The target is spermidine acetyltransferase.

Target sequence: MIRLEAITKDNFQECIYLDIEEDQKKFVAANIYSIAGAYVALTNKDFIPMIYAIYYKDIMVGFIAMSYELENGAYYYDVYRFMIDKRYQNKGYGKEALQKALEIIRTYPHGKASVVKVIYTKDNLKAKKIYESIGFKDTGSVNSDGEIIAQLHL

Starting binder sequence: SEELEEIIELLSELIEDVEEGSISELEARKRAVRIALLTEEYMGGDVSLDPKSAEYIKAFIEANQ

Modelled complex:
């Protein structure tokens, strides 16, 4: 069973070494950046990050960063970084992790919202399939980096 | 590799100090910005870092100039 655990001093190093084996510089730095960003947001009210390590049993298999955000007068939840270590991909862990993330979001830990948003690059067909299988639908919009924005109604 | 290990150590110290309550929230945010900027420099612009964090870090820097 997949479970999500908050990032702490005791687990963050394992998280940043996920996917270390290939292009190690690239993957390690990406998780460091997202973790540091959550600490930049410590006192912000318009972007409240929730960052988690993803476990299968006692094995860390991934990382998910979510937020509660205010944009254009409306609050929404967002998944802004989501990765499963390549050693553990294609085992359904990504779908299960997103389902667990939605369970947390539906408790409205920082407040009510109507939607959860995700982003993915247009060539990331694996992420697209996972998001569609859970019920996310493309909004027809892209972000400033050209990534596709999809949403799911809470 | 030595540069990356230094960044990791800085992040470890930050997380520990925040959990212990031994630094102010403003100081923690400033240290986090430094770690993020060092990470950007280490990557040399070669990988897509998450754009939400990037926007937020930029906004913090601009607000505190």
């Amino acid at each position: 069973m997949i479970r999500l655990e908050a990032i702490t001093k005791d687990n963050f190093q394992e998280c940043i070494y996920l996917d270390i084996e290939e292009d190690q510089k690239k993957f390690v730095a990406a998780n460091i950046y997202s973790i540091a960003g959550a600490y930049v947001a410590l006192t912000n009210k318009d972007f409240i990050p929730m960052i988690y390590a993803i476990y299968y049993k006692d094995i860390m298999v991934g990382f998910i960063a979510m937020s509660y955000e205010l944009e254009n007068g409306a609050y929404y939840y967002d998944v802004y970084r989501f990765m499963i270590d390549k050693r553990y991909q294609n085992k359904g862990y990504g779908k299960e992790a997103l389902q667990k993330a939605l369970e947390i979001i539906r408790t409205y830990p920082h407040g009510k919202a109507s939607v959860v948003k995700v982003i993915y690059t247009k060539d990331n067909l694996k992420a697209k399939k996972i998001y569609e299988s859970i019920g996310f639908k493309d909004t027809g919009s892209v972000n400033s980096d050209g990534e596709i924005i999809a949403q799911l109604h809470l | 590799s030595e540069e990356l290990e230094e960044i990791i150590e800085l992040l470890s110290e930050l997380i520990e100090d925040v959990e212990e309550g031994s630094i102010s929230e403003l100081e923690a945010r400033k240290r986090a910005v430094r770690i993020a900027l060092l990470t950007e420099e280490y990557m040399g612009g070669d990988v897509s870092l998450d754009p939400k964090s990037a926007e937020y870090i930029k906004a913090f820097i601009e607000a505190n100039q």

All structures and changes in binding described here are computational predictions, and none has been confirmed by measurement.

Round 1 changes arginine 29 to serine in the binder's second helix, and the binder is predicted to grip the target far better. Arginine hydrogen-bonds to target Thr43 and the backbone of target Val40. Serine keeps both bonds and adds one to the backbone of target Tyr39, while giving up contact with target Leu42. A short polar side chain probably lets the helix sit closer. This variant becomes the parent sequence.

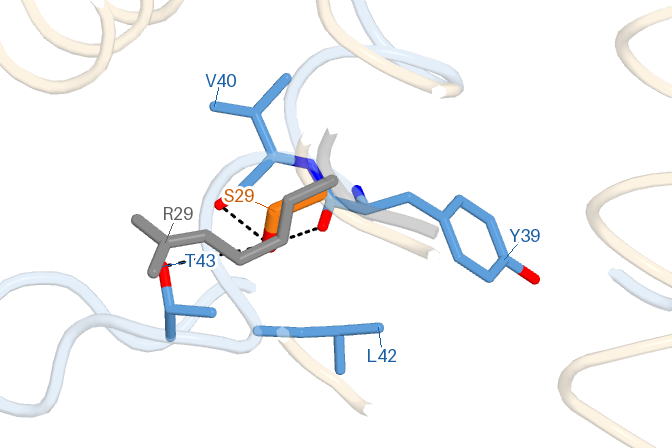
Arginine 29 (gray) to serine (orange), with target Tyr39, Val40, Leu42 and Thr43 in blue. Here and below, any dashes link polar atoms that lie close in one sampled model; only those that persist from model to model count as bonds in the text.

In round 2, leucine 11 to phenylalanine, in the first helix, appears inconsequential for predicted binding. The ring keeps leucine's contacts with target Phe12 and Ile35 and adds Ile32, Ala36 and Tyr39. Binder Ser29 loses its bond to target Thr43, however, which may offset the extra packing. Leucine stays.

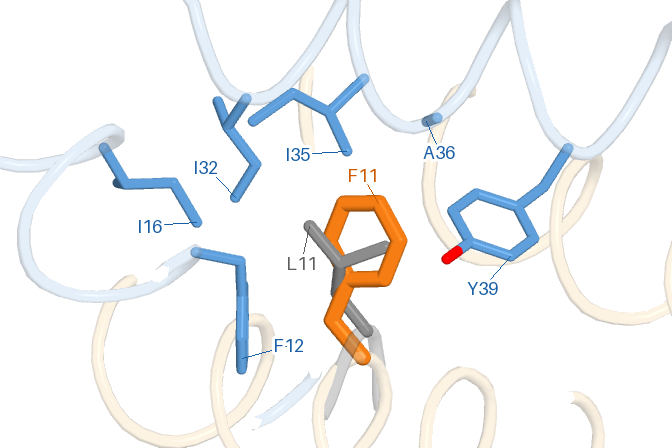
Leucine 11 to phenylalanine, with target Phe12, Ile32, Ile35, Ala36 and Tyr39.

Round 3, leucine 49 to phenylalanine, probably impairs binding in the model. Leucine in this loop rests on target Tyr33, and phenylalanine also reaches target Ala29 and Ala30. Binder Thr39 and Tyr56 each lose a contact, suggesting that added bulk here displaces other parts of the interface. The substitution is dropped.

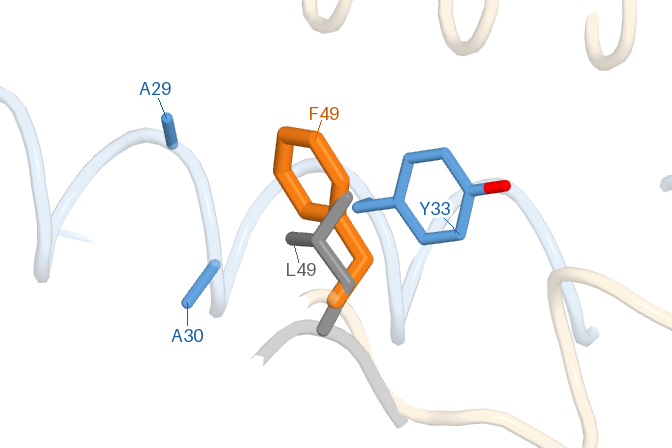
Leucine 49 to phenylalanine, with target Ala29, Ala30 and Tyr33.

In round 4, alanine 36 to glutamate seems to diminish predicted affinity sharply. From the second helix, alanine lies against target Tyr33, while glutamate also meets target Ala36. The longer side chain likely crowds a close fit and puts a charge on a largely nonpolar surface. Alanine is retained.

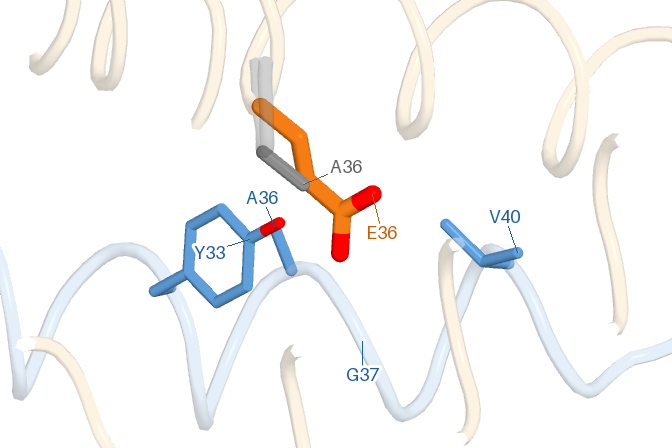
Alanine 36 to glutamate, with target Tyr33, Ala36, Gly37 and Val40.

Round 5 changes alanine 28 to serine, and of the two designs, the better predicted binder is the parent sequence. Either residue only grazes target Tyr39 and Leu42 from the second helix, so the contacts do not explain the loss. Serine's weaker helix-forming tendency might contribute.

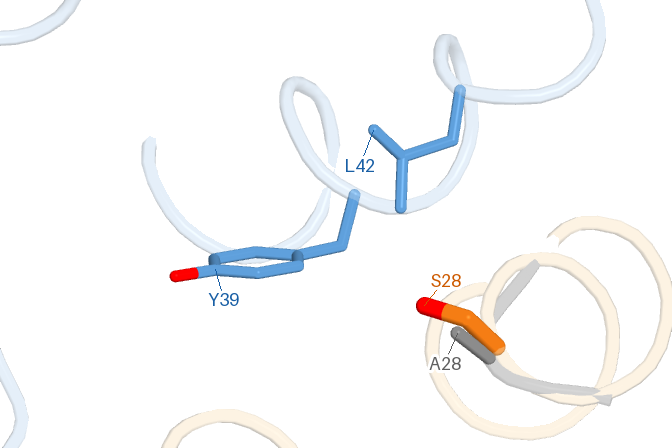
Alanine 28 to serine, with target Tyr39 and Leu42.

Round 6 combines serine 1 to tryptophan, leucine 4 to valine and alanine 32 to leucine, and the binder is predicted to grip far worse. Trp1 gains contact with target Lys25, Val4 loses target Val28, and Leu32 trades target Val40 for Ala36. The first helix also loses contacts with target Thr8 and Lys9. The binder may have shifted, though no single substitution can be blamed, and none is kept.

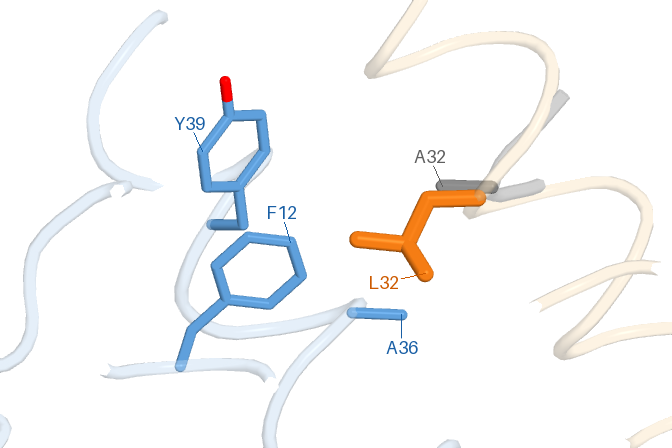
Alanine 32 to leucine, with target Phe12, Ala36 and Tyr39 and the old binder laid onto the new pose.

In round 7, tyrosine 56 to phenylalanine, in the third helix, appears to have no real effect on computed binding. The ring still packs against target Val40, Ala41 and Phe47 and gains Gly37, but the hydrogen bond to target Asn44 disappears. The hydroxyl thus seems dispensable. The parent sequence is unchanged.

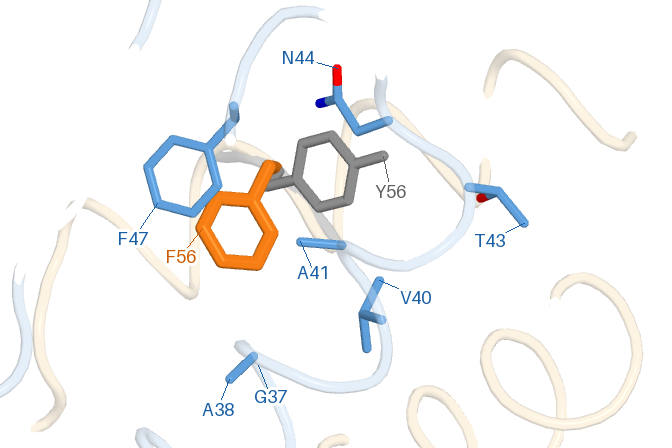
Tyrosine 56 to phenylalanine, with target Gly37, Val40, Ala41, Asn44 and Phe47.

Round 8, tyrosine 56 to tryptophan, probably improves binding, according to the prediction. The indole leaves target Val40 and Asn44, keeps Ala41 and Phe47, and reaches Gly37, Pro49, Ser67 and Tyr80. Binder Glu25 and Lys52 also gain salt bridges to target Lys45 and Asp78, respectively. The larger ring likely fills space that neither smaller aromatic can, and this variant becomes the parent sequence.

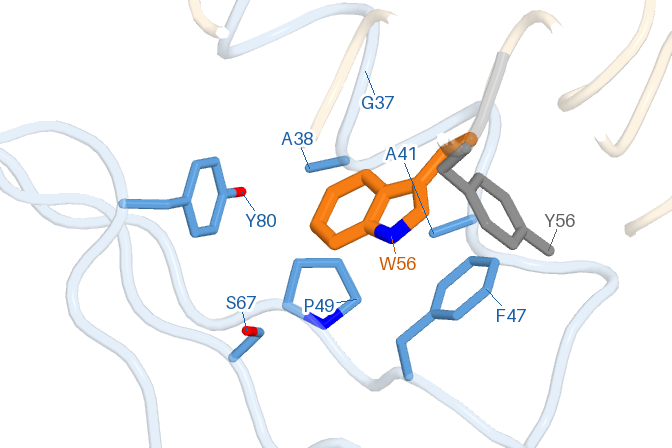
Tyrosine 56 to tryptophan, with target Gly37, Ala41, Phe47, Pro49, Ser67 and Tyr80.

In round 9, leucine 4 to proline, glutamate 16 to aspartate and glutamate 19 to arginine together seem to diminish predicted affinity greatly. Proline barely reaches target Val28, where leucine packs, and may disturb the first helix. Asp16 forms a salt bridge with target Lys9, but Arg19 loses glutamate's hold on target Thr8 and Lys9, perhaps through charge repulsion. Binder Trp56 also loses part of its packing. All three are discarded.

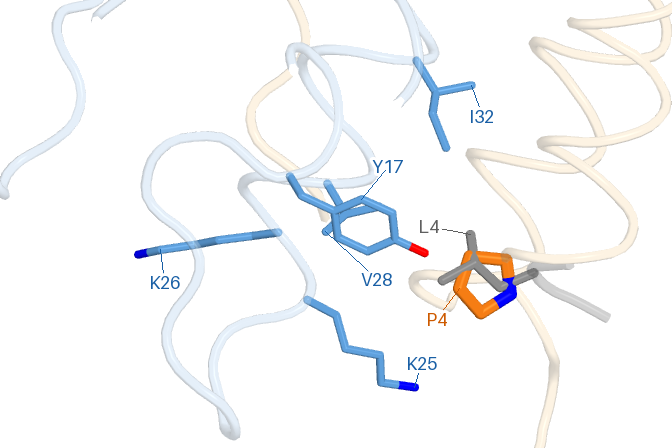
Leucine 4 to proline, with target Tyr17, Lys25, Lys26, Val28 and Ile32.

Round 10 changes serine 48 to asparagine, and neither the parent sequence nor the variant is the better predicted binder. Serine in this loop has no stable target contact, and asparagine only brushes target Ala30 and Arg81, consistent with a peripheral position. Serine stays.

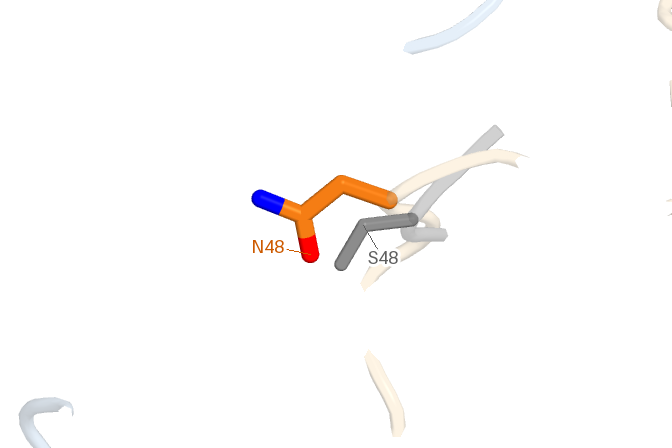
Serine 48 to asparagine, with no target residue near enough to be drawn.

With tyrosine 42 to phenylalanine in round 11, the binder is expected to grip about the same. At the end of the second helix, a glancing contact with target Lys26 becomes firmer packing, apparently too small a gain to matter. Tyrosine is kept.

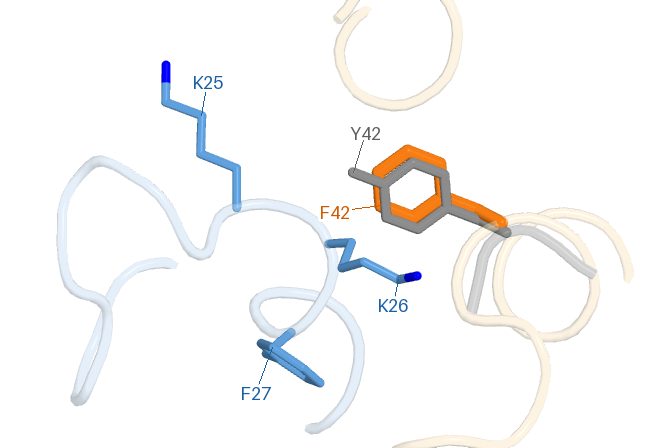
Tyrosine 42 to phenylalanine, with target Lys25, Lys26 and Phe27.

In round 12, leucine 4 to tryptophan, glutamate 19 to methionine and serine 53 to threonine appear highly detrimental to predicted binding. The original residues touch target Val28, the Thr8–Lys9 loop and Tyr33, respectively. The variant cannot be placed reliably on the target, so its contacts offer no explanation. It is set aside.

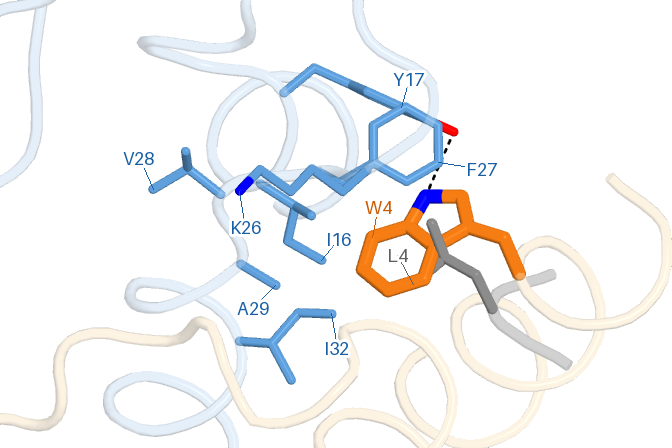
Leucine 4 to tryptophan, with target Ile16, Tyr17, Phe27, Val28 and Ile32.

Round 13, threonine 39 to tyrosine, probably makes no difference to modelled binding. This second-helix residue keeps its packing against target Ala29 and Ile32, adds Tyr33, and hydrogen-bonds to the backbone of target Ala29 and Ala30. Binder Glu25 loses its salt bridge and binder Ile35 and Met43 lose packing, which may cancel the gains. Threonine remains.

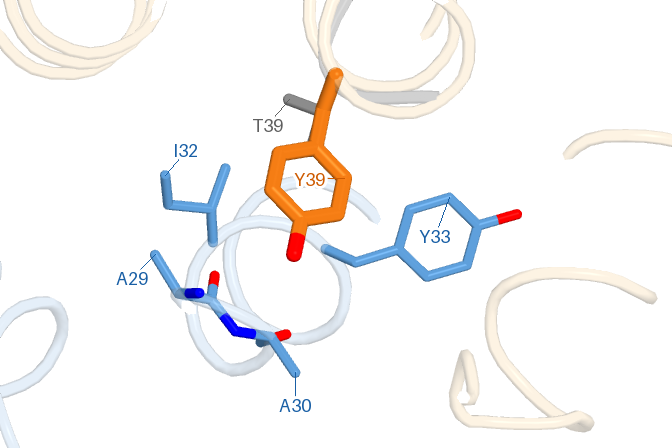
Threonine 39 to tyrosine, with target Ala29, Ala30, Ile32 and Tyr33.

In round 14, isoleucine 15 to valine seems to lower predicted affinity. Valine still meets target Lys9, Phe12 and Tyr39 but no longer reaches Thr8, and binder Ile8, also in the first helix, loses target Phe12 and Gln13. Isoleucine's extra carbon probably helps seat this helix, and isoleucine is retained.

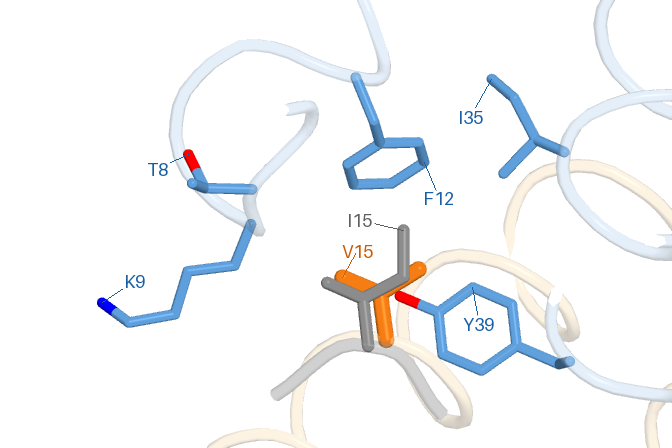
Isoleucine 15 to valine, with target Thr8, Lys9, Phe12, Ile35 and Tyr39.

Round 15 brings together glutamate 16 to aspartate, alanine 36 to isoleucine and methionine 43 to leucine, and the parent sequence is by far the better predicted binder. Asp16 again pairs with target Lys9, while Leu43 loosens methionine's contact with target Ala29. Ile36 meets target Ala36 as well as Tyr33, and binder Glu40 loses its hydrogen bond to that tyrosine. Crowding at position 36 would agree with round 4, although it is not isolated here.

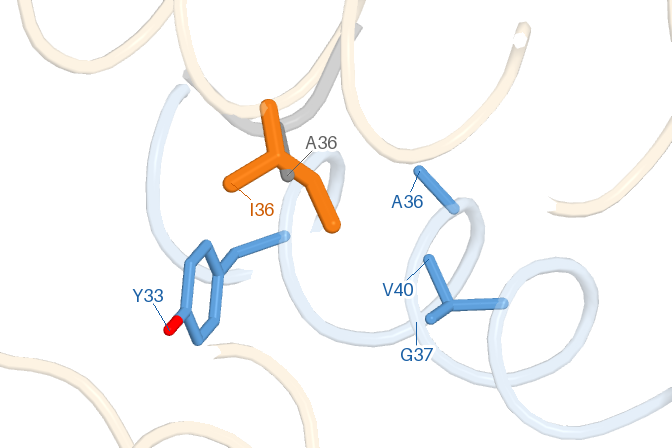
Alanine 36 to isoleucine, with target Tyr33, Ala36, Gly37 and Val40.

With serine 12 to threonine, glutamate 19 to aspartate and phenylalanine 60 to valine in round 16, the binder is predicted to grip worse. Thr12 adds a hydrogen bond to target Gln13, and Val60 still touches target Val40. The shorter Asp19 loses the bond to the target Lys9 backbone, and binder Ser29 loses its bonds to target Tyr39 and Thr43. These losses may outweigh the gain, and the set is dropped.

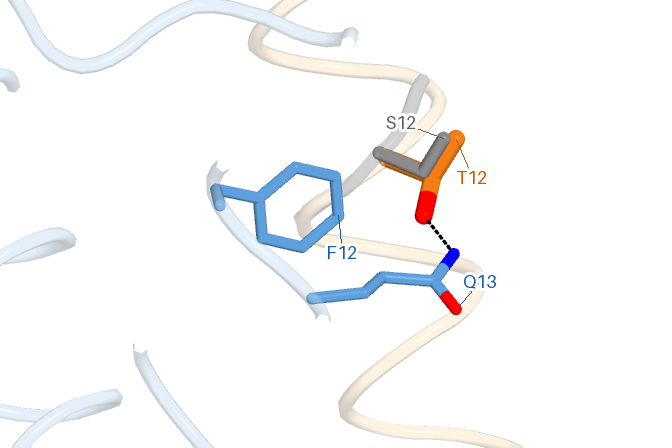
Serine 12 to threonine, with target Phe12 and Gln13.

In round 17, serine 48 to asparagine, leucine 49 to glycine and isoleucine 57 to valine together appear beneficial to predicted binding. Asn48 remains peripheral. Gly49 and Val57 both withdraw from target Tyr33, with Val57 keeping target Val40. Binder Thr39, Tyr42 and Met43 gain packing on target Tyr33, Ala29 and Ala30, respectively, although a few contacts elsewhere are lost. Less bulk around target Tyr33 may let the second helix settle, but no one substitution can be credited. All three enter the parent sequence.

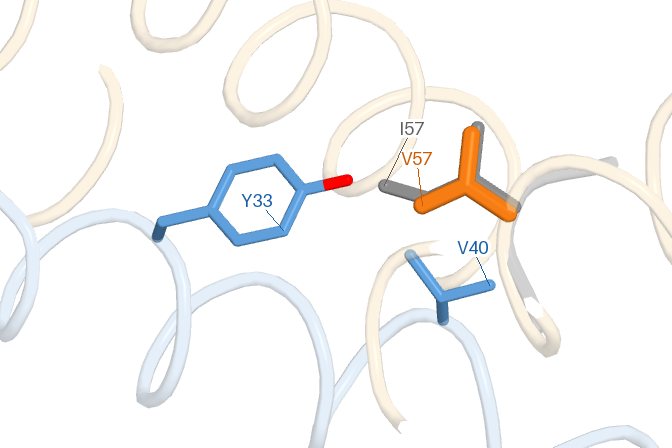
Isoleucine 57 to valine, with target Tyr33 and Val40.

In round 18, glutamate 16 to aspartate, serine 29 to alanine and aspartate 46 to glutamate probably impair binding severely in the model. Asp16 forms its salt bridge with target Lys9, and loop position 46 stays clear of the target. Ala29 keeps only its packing on target Val40, losing serine's hydrogen bonds to target Tyr39, Val40 and Thr43. The missing hydroxyl is a plausible cause, though Asp16 also features in two earlier large losses. None is carried forward.

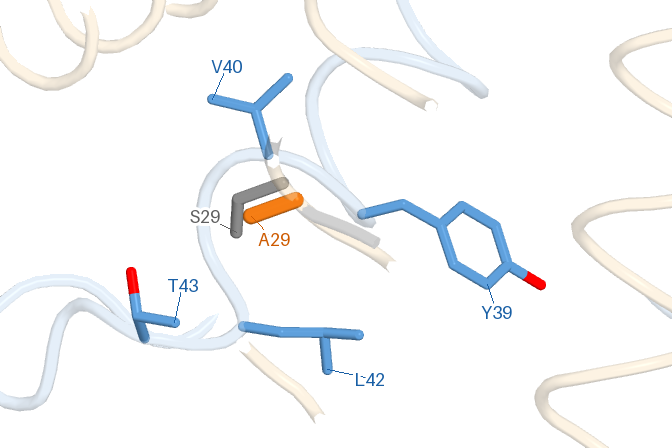
Serine 29 to alanine, with target Tyr39, Val40, Leu42 and Thr43.

In round 19, glutamate 19 to glutamine seems to diminish predicted affinity. Glutamine still touches target Thr8 and bonds to the target Lys9 backbone, but no longer packs against that lysine. Since the two side chains are similar in size, the negative charge probably matters. Glutamate stays.

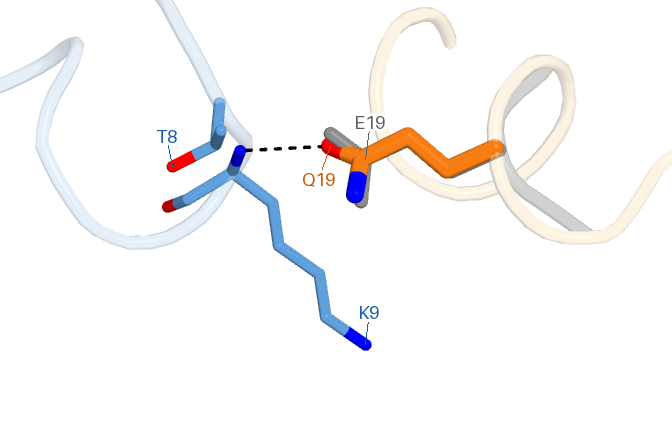
Glutamate 19 to glutamine, with target Thr8 and Lys9.

The best design overall is the round 17 variant, carrying Ser29, Asn48, Gly49, Trp56 and Val57. It is predicted to bind far better than the starting design, with a confidently modelled interface.

Final binder sequence: SEELEEIIELLSELIEDVEEGSISELEASKRAVRIALLTEEYMGGDVNGDPKSAEWVKAFIEANQ

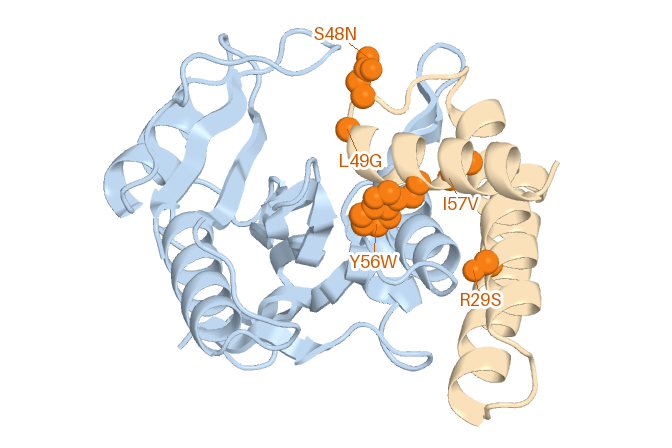
The whole final complex, with the target in pale blue, the binder in pale orange and the side chains that differ from the start as orange spheres.

Against this target, the predictions favor a small hydrogen-bonding residue, serine, at binder position 29, facing target Tyr39, Val40 and Thr43. They favor a large aromatic, tryptophan, at position 56, among target Phe47, Pro49 and Tyr80. On the first helix, position 11 accepts leucine or phenylalanine against target Phe12, position 15 prefers isoleucine to valine, and position 19 prefers the length and charge of glutamate beside target Lys9. Near target Tyr33, small side chains fare best: alanine at 36 and, as part of a combined change, glycine at 49 and valine at 57.

The predictions argue against enlarging positions 36 or 49, placing serine at 28 or removing the charge at 19. Alanine at 29, aspartate at 16 and replacements of Leu4 are also suspect, though seen only in combinations. Extra contacts at positions 11, 39 and 42 bring no predicted gain, so a new contact is best judged alongside what the rest of the interface gives up.